# A Nanobody on a DUF4265 Domain: Reading an Interface One Mutation at a Time

## The site and its chemistry

How does one small binding surface satisfy a crowd of negative charges and a greasy patch lying among them? That is the problem posed by our target, a DUF4265 domain-containing protein from Micromonosporaceae (the sequence may be one domain of it). Its acidic residues D13, D15, D36, E85 and E87 call for positive partners, while I12, W19 and I35 offer hydrophobic surface. K37 adds a lone positive charge.

No laboratory measurement supports this account: structures and effects alike are computed.

Target sequence: MHYVHVEAVRWIDEDWPGWVEVHLNEADGTVVSLIDKVPVFDDADRLAPGVEFPVGLEFPCDVLEWARDQVGNRLAVIRLHFSVEDENGRTIFTVGASTLTSRP

The binder is a nanobody, a single antibody domain that binds mainly through three loops, CDR1, CDR2 and CDR3. Residues are numbered sequentially along each chain, not by an antibody scheme.

Starting nanobody: QVQLVESGGGLVQAGGSLRLSCAASGSISIIYFMGWYRQAPGKQREVVATSYKRGGADYADSVKGRFTISRDNDKNTVDLQMNNLKPEDTADYYCRALIRRTDGAVGTYWGQGTQVTVSS

In the starting model, the binder's Y32, F33, Y52, L98 and V106 cover the target's greasy patch. Around them, K53 pairs with E85, R54 with D36, and R96 with D13 and D15. I30 and R100 lie against E87, T108 rests on D13, and framework residue Y37 hydrogen-bonds to D15.

Each design below mutates the running best, which at first is this starting nanobody. Try to guess each outcome before reading it.

## CDR2 and its neighbours

The first design carries R54N. R54, in CDR2, forms a salt bridge with the target's D36 and a hydrogen bond to the backbone of F82. The mutation is predicted to be harmless, and the running best stays as it was. N54 makes no steady contact with the target, so the contacts lost here seem to add little to predicted binding.

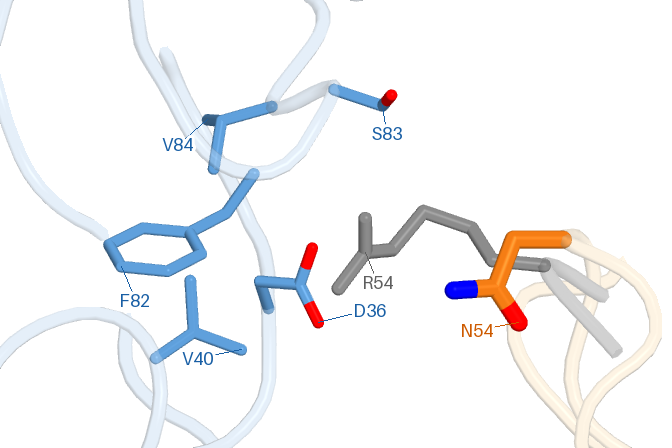
R54N near the target's D36, F82 and S83, with the old side chain in gray, the new one in orange and the target in blue. Only one of the repeated predictions is pictured each time, with dashes for its possible hydrogen bonds; the text counts only contacts that most of the models share.

The next design combines R54Q with two CDR3 mutations, L98I and T108H. L98 packs against I12 and W19, and T108 against D13. Predicted binding is greatly reduced, so the design is dropped. The model gives no reliable placement for the new side chains. Since R54N is harmless, losing the charge at 54 is probably not the whole cause, but L98I and T108H cannot be told apart.

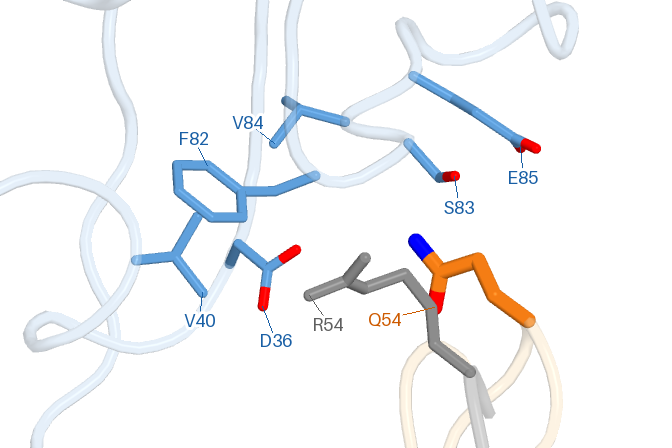
R54Q near the target's D36, F82, S83 and E85.

Now I30R in CDR1, D58L in CDR2 and V106F in CDR3 go in together. I30 lies against E87, D58 has only slight contact with W16, and V106 packs on I12 and I35. The combination is predicted to be strongly harmful, and the running best is kept. With no trustworthy pose, the contacts cannot show which mutation is to blame.

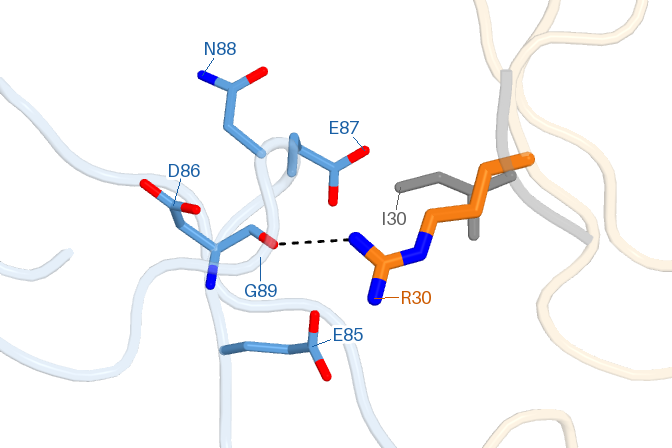
I30R near the target's D86, E87 and N88.

Y52K is tested alone. Y52, in CDR2, packs on both W19 and K37. Predicted binding drops sharply, and the mutation is not carried forward. The new contacts cannot be read with confidence, but lysine gives up an aromatic ring beside W19 and brings a positive charge towards K37, which likely repels it.

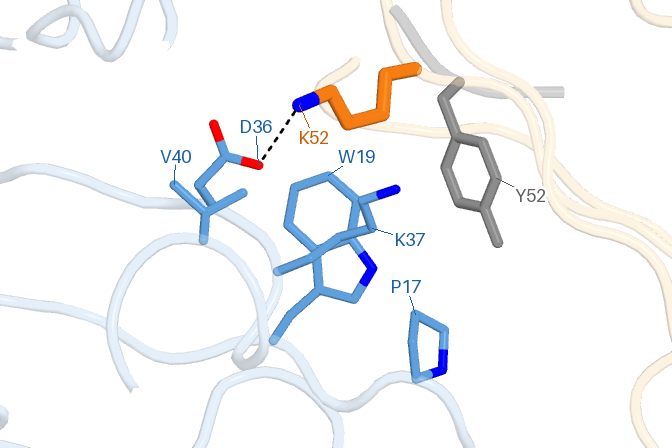
Y52K near the target's W19, D36 and K37.

R54N returns, this time with L98F and V106E. The old residues are the ones already met: R54 at D36 and F82, L98 at I12 and W19, V106 at I12 and I35. This design is predicted to be strongly harmful and is set aside. The interface is no longer modelled with confidence. R54N is harmless alone, so suspicion falls on the CDR3 pair; a charged glutamate seems poorly suited to the greasy spot V106 fills, though L98F may share the blame.

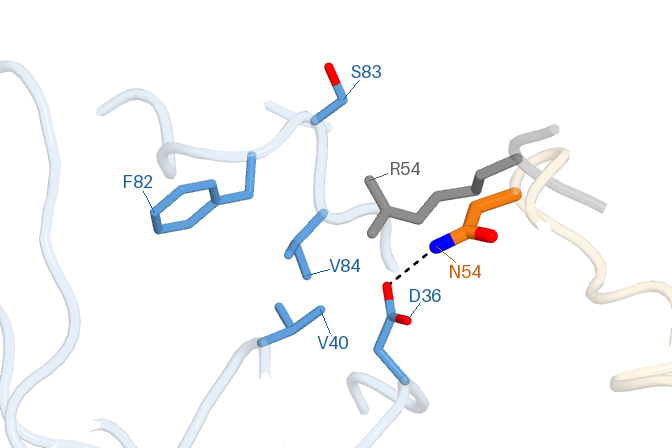
R54N near the target's D36, F82 and S83, from the design that also carries L98F and V106E.

The same CDR2 position then receives R54K, with R54 still bridging D36 and bonding to the backbone of F82. Predicted binding is improved, and K54 joins the running best. Lysine keeps both contacts and adds packing on S83, while R100, elsewhere in the binder, gains a salt bridge with E87. These additions may contribute, but the gain is hard to explain fully, because the charge at 54 is the same as before.

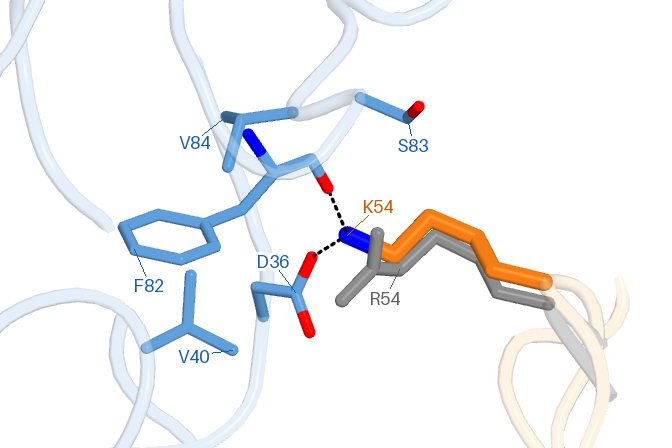
R54K near the target's D36, F82 and S83.

## The CDR3 loop

Three mutations come next: F33G in CDR1, with L98I and R100P in CDR3. F33 packs on W19, L98 on I12 and W19, and R100 both packs on E87 and pairs with it. Together they are predicted to be strongly harmful, and the running best stands. No dependable pose remains. Glycine removes an entire aromatic side chain next to W19, a likely part of the loss, but the three effects cannot be separated.

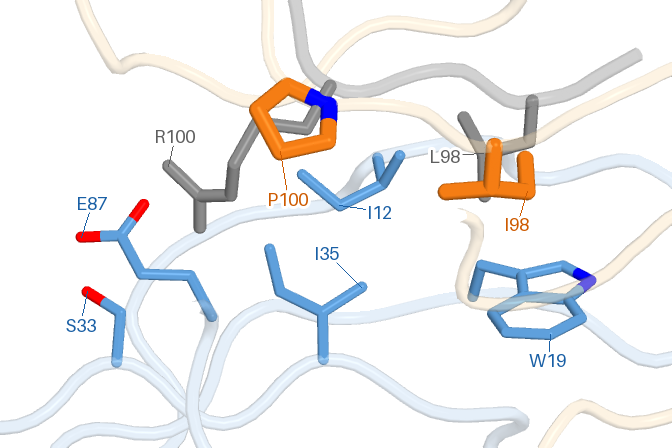
L98I and R100P near the target's I12, W19, I35 and E87.

R100L isolates one of those positions, replacing the arginine that packs on and pairs with E87. Predicted binding is unchanged, so the running best is kept. L100 still packs on E87 but has no charge to offer it. The salt bridge therefore seems to matter little here, perhaps because the packing survives.

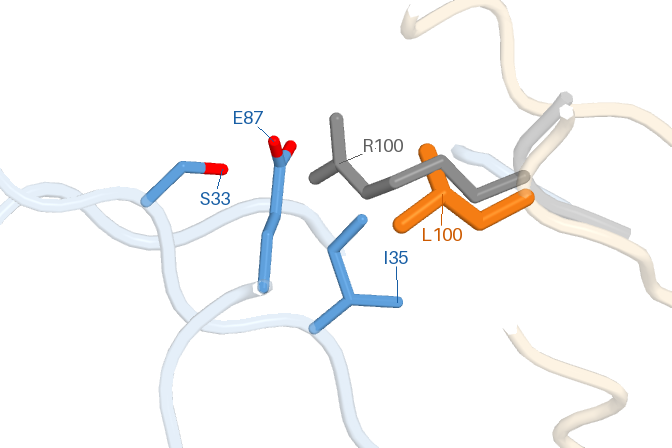
R100L near the target's S33, I35 and E87.

V106W enlarges the valine that packs on I12 and I35. The mutation is predicted to be strongly harmful and goes no further. W106 has no reliable position in the model. Tryptophan is greasy enough for this patch, so its size is the likelier problem: the space that holds valine may not admit so large a ring system.

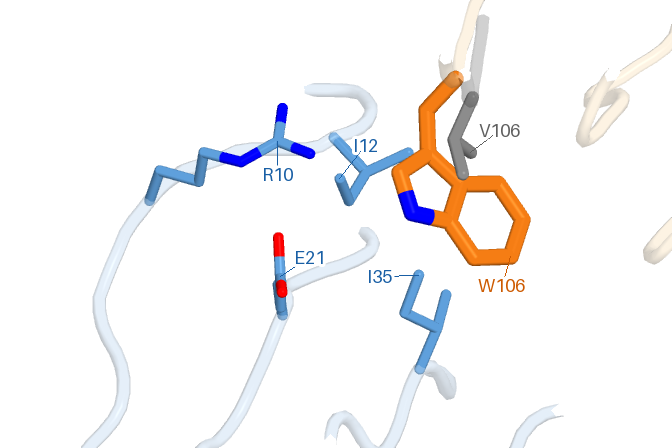
V106W near the target's R10, I12 and I35.

R96E reverses a charge. R96, in CDR3, forms salt bridges with both D13 and D15. Predicted binding falls steeply, and the design is discarded. The binding pose is lost in the model, and the likely reason is simple: a negative side chain facing two aspartates should repel them.

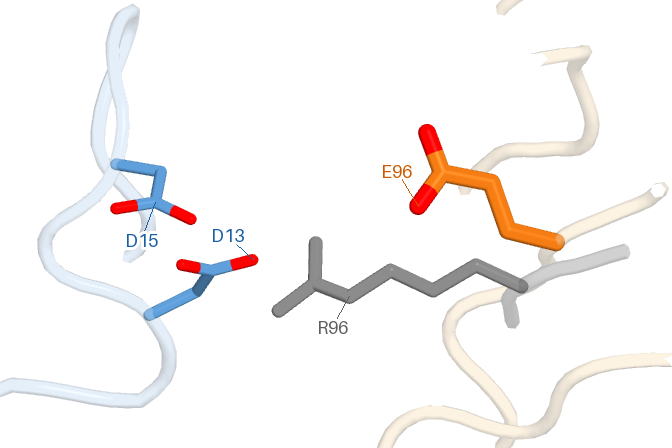
R96E near the target's D13 and D15.

Y52H, L98M and R100K are combined next. Y52 packs on W19 and K37, L98 on I12 and W19, and R100 packs on and pairs with E87. The set is predicted to be strongly harmful, leaving the running best in place. Again the model settles on no clear arrangement. R100K preserves the charge, and even R100L is harmless, so Y52H and L98M are the likelier causes, alone or together.

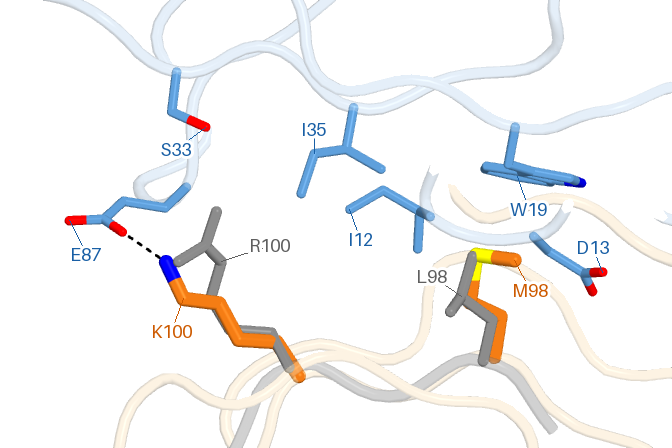
L98M and R100K near the target's I12, W19, I35 and E87.

## The charged rim

This design joins K53G and K54R in CDR2 with A105T in CDR3. K53 pairs with E85; K54 pairs with D36, bonds to the backbone of F82 and packs on S83; A105 has no steady contact. Predicted binding is reduced, and the running best remains. G53 loses its partner, R54 keeps its contacts and adds a bond to the backbone of S83, and T105 touches nothing steadily. The lost charge at 53 may matter, but K54R also undoes a helpful mutation, so the blame stays shared.

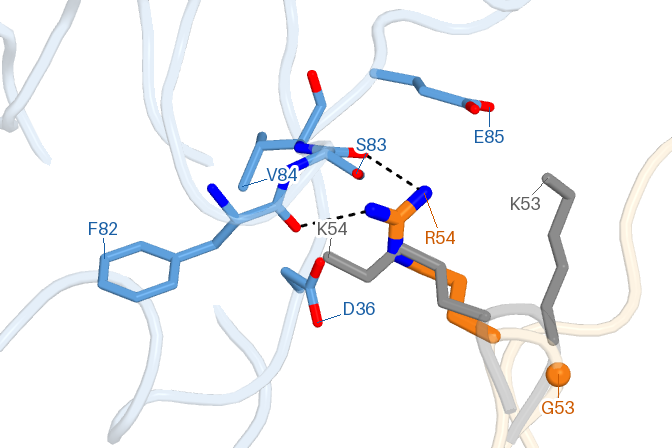
K53G and K54R near the target's D36, F82, S83 and E85.

I30R, K53R and R96K now go in as a group. I30 packs on E87, K53 pairs with E85, and R96 pairs with D13 and D15. The group is predicted to be helpful and becomes the running best. R30 still packs on E87 and adds hydrogen bonds to the backbone of D86 and E87; R53 and K96 keep the salt bridges of the residues they replace. Y37 loses its bond to D15. The new bonds from R30 are a plausible source of the gain, though no design here tests the three mutations separately.

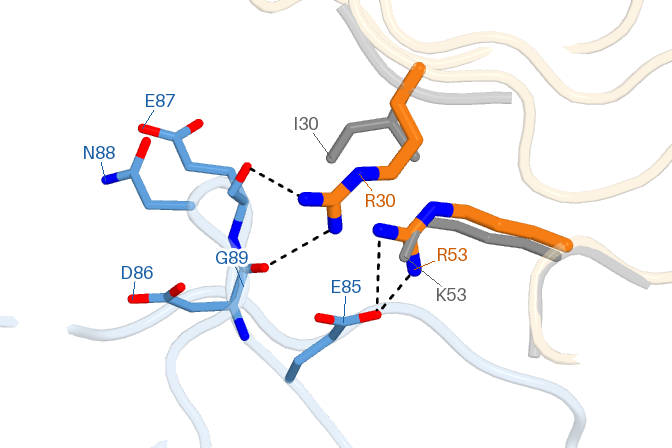
I30R and K53R near the target's E85, D86 and E87.

## The aromatic residues around W19

Y52D revisits the tyrosine that packs on W19 and K37. Predicted binding is reduced, and Y52 is retained. D52 does form a salt bridge with K37, but it no longer packs on W19, and the new charge pair apparently does not repay the lost aromatic contact.

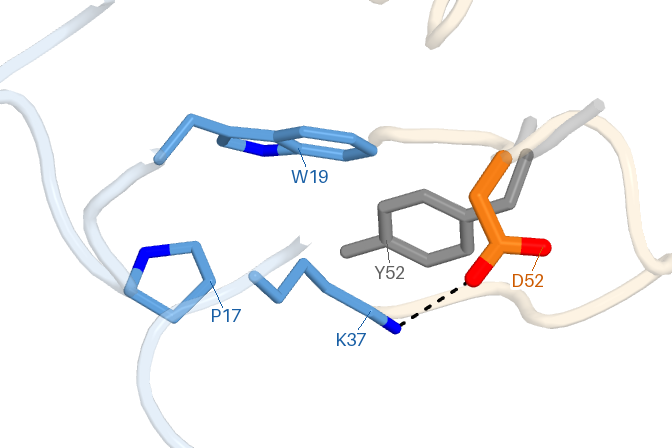
Y52D near the target's P17, W19 and K37.

Y32W exchanges one aromatic residue for a larger one in CDR1, where Y32 packs on W19 and I35. The mutation is predicted to be harmful, and the running best does not change. W32 packs on the same two residues, so the listed contacts do not explain the loss; the extra bulk may fit less well.

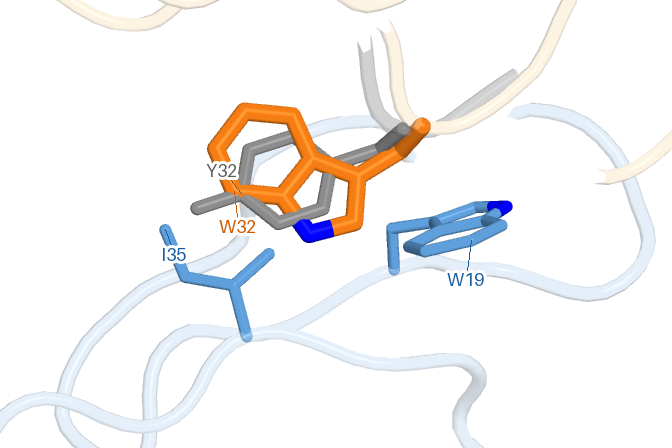
Y32W near the target's W19 and I35.

L98Y tests the CDR3 leucine by itself, at its place against I12 and W19. Predicted binding is greatly reduced, and L98 stays. The model finds no convincing pose for Y98. A bulkier, more polar side chain is probably a poor match for the space leucine fills.

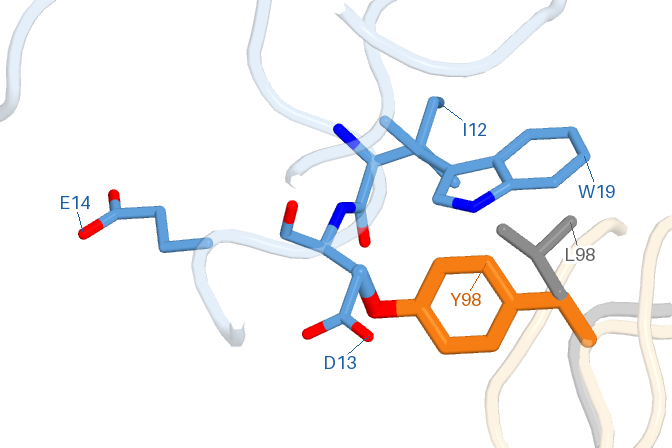
L98Y near the target's I12, D13 and W19.

Y32N puts a small polar residue where Y32 packs on W19 and I35. The mutation is predicted to be harmful and is not adopted. N32 still touches W19 but loses I35, in keeping with the loss of a broad aromatic surface.

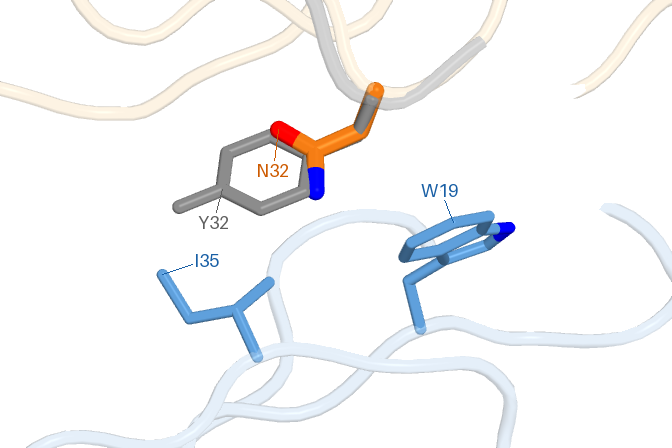
Y32N near the target's W19 and I35.

The best design overall is therefore the one that gained I30R, K53R and R96K on top of R54K. Its predicted binding is much improved over the starting nanobody, and its interface is modelled with moderate confidence.

Final nanobody: QVQLVESGGGLVQAGGSLRLSCAASGSISRIYFMGWYRQAPGKQREVVATSYRKGGADYADSVKGRFTISRDNDKNTVDLQMNNLKPEDTADYYCKALIRRTDGAVGTYWGQGTQVTVSS

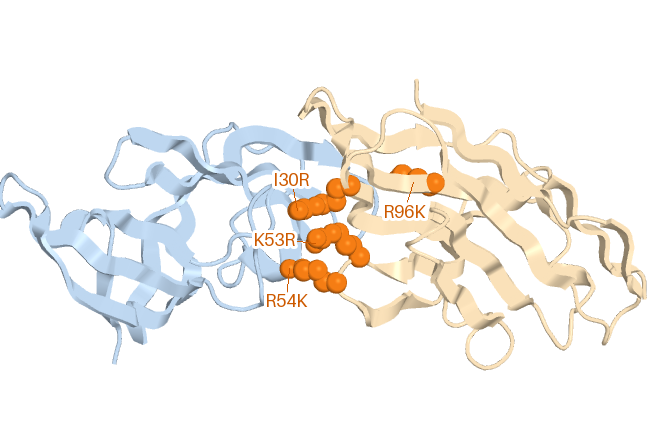
The whole final complex, with the target in pale blue, the binder in pale orange and the side chains that differ from the start as orange spheres.

## What this target wants from a binder

The predictions favor a greasy, aromatic center with a positive rim. At the center, Y52 and Y32 should stay tyrosine: lysine and aspartate fail at 52, and tryptophan and asparagine at 32. L98 is best left as leucine, since tyrosine alone is strongly harmful there; isoleucine, phenylalanine and methionine appear only in harmful combinations. V106 favors a compact greasy side chain, with tryptophan clearly disfavored. F33 probably matters too, but its only mutation came with others.

On the rim, position 96 needs a positive charge facing D13 and D15; lysine is accepted within the helpful group, and glutamate is strongly disfavored. Lysine is preferred at 54, although asparagine does no worse than the original arginine. Arginine at 30 and 53 belongs to the helpful group, but its separate value is untested. Position 100 is tolerant, since leucine serves as well as arginine.

Above all, the predictions advise against negative charge facing the target's acids, and against trading the aromatic packing on W19 for a new salt bridge.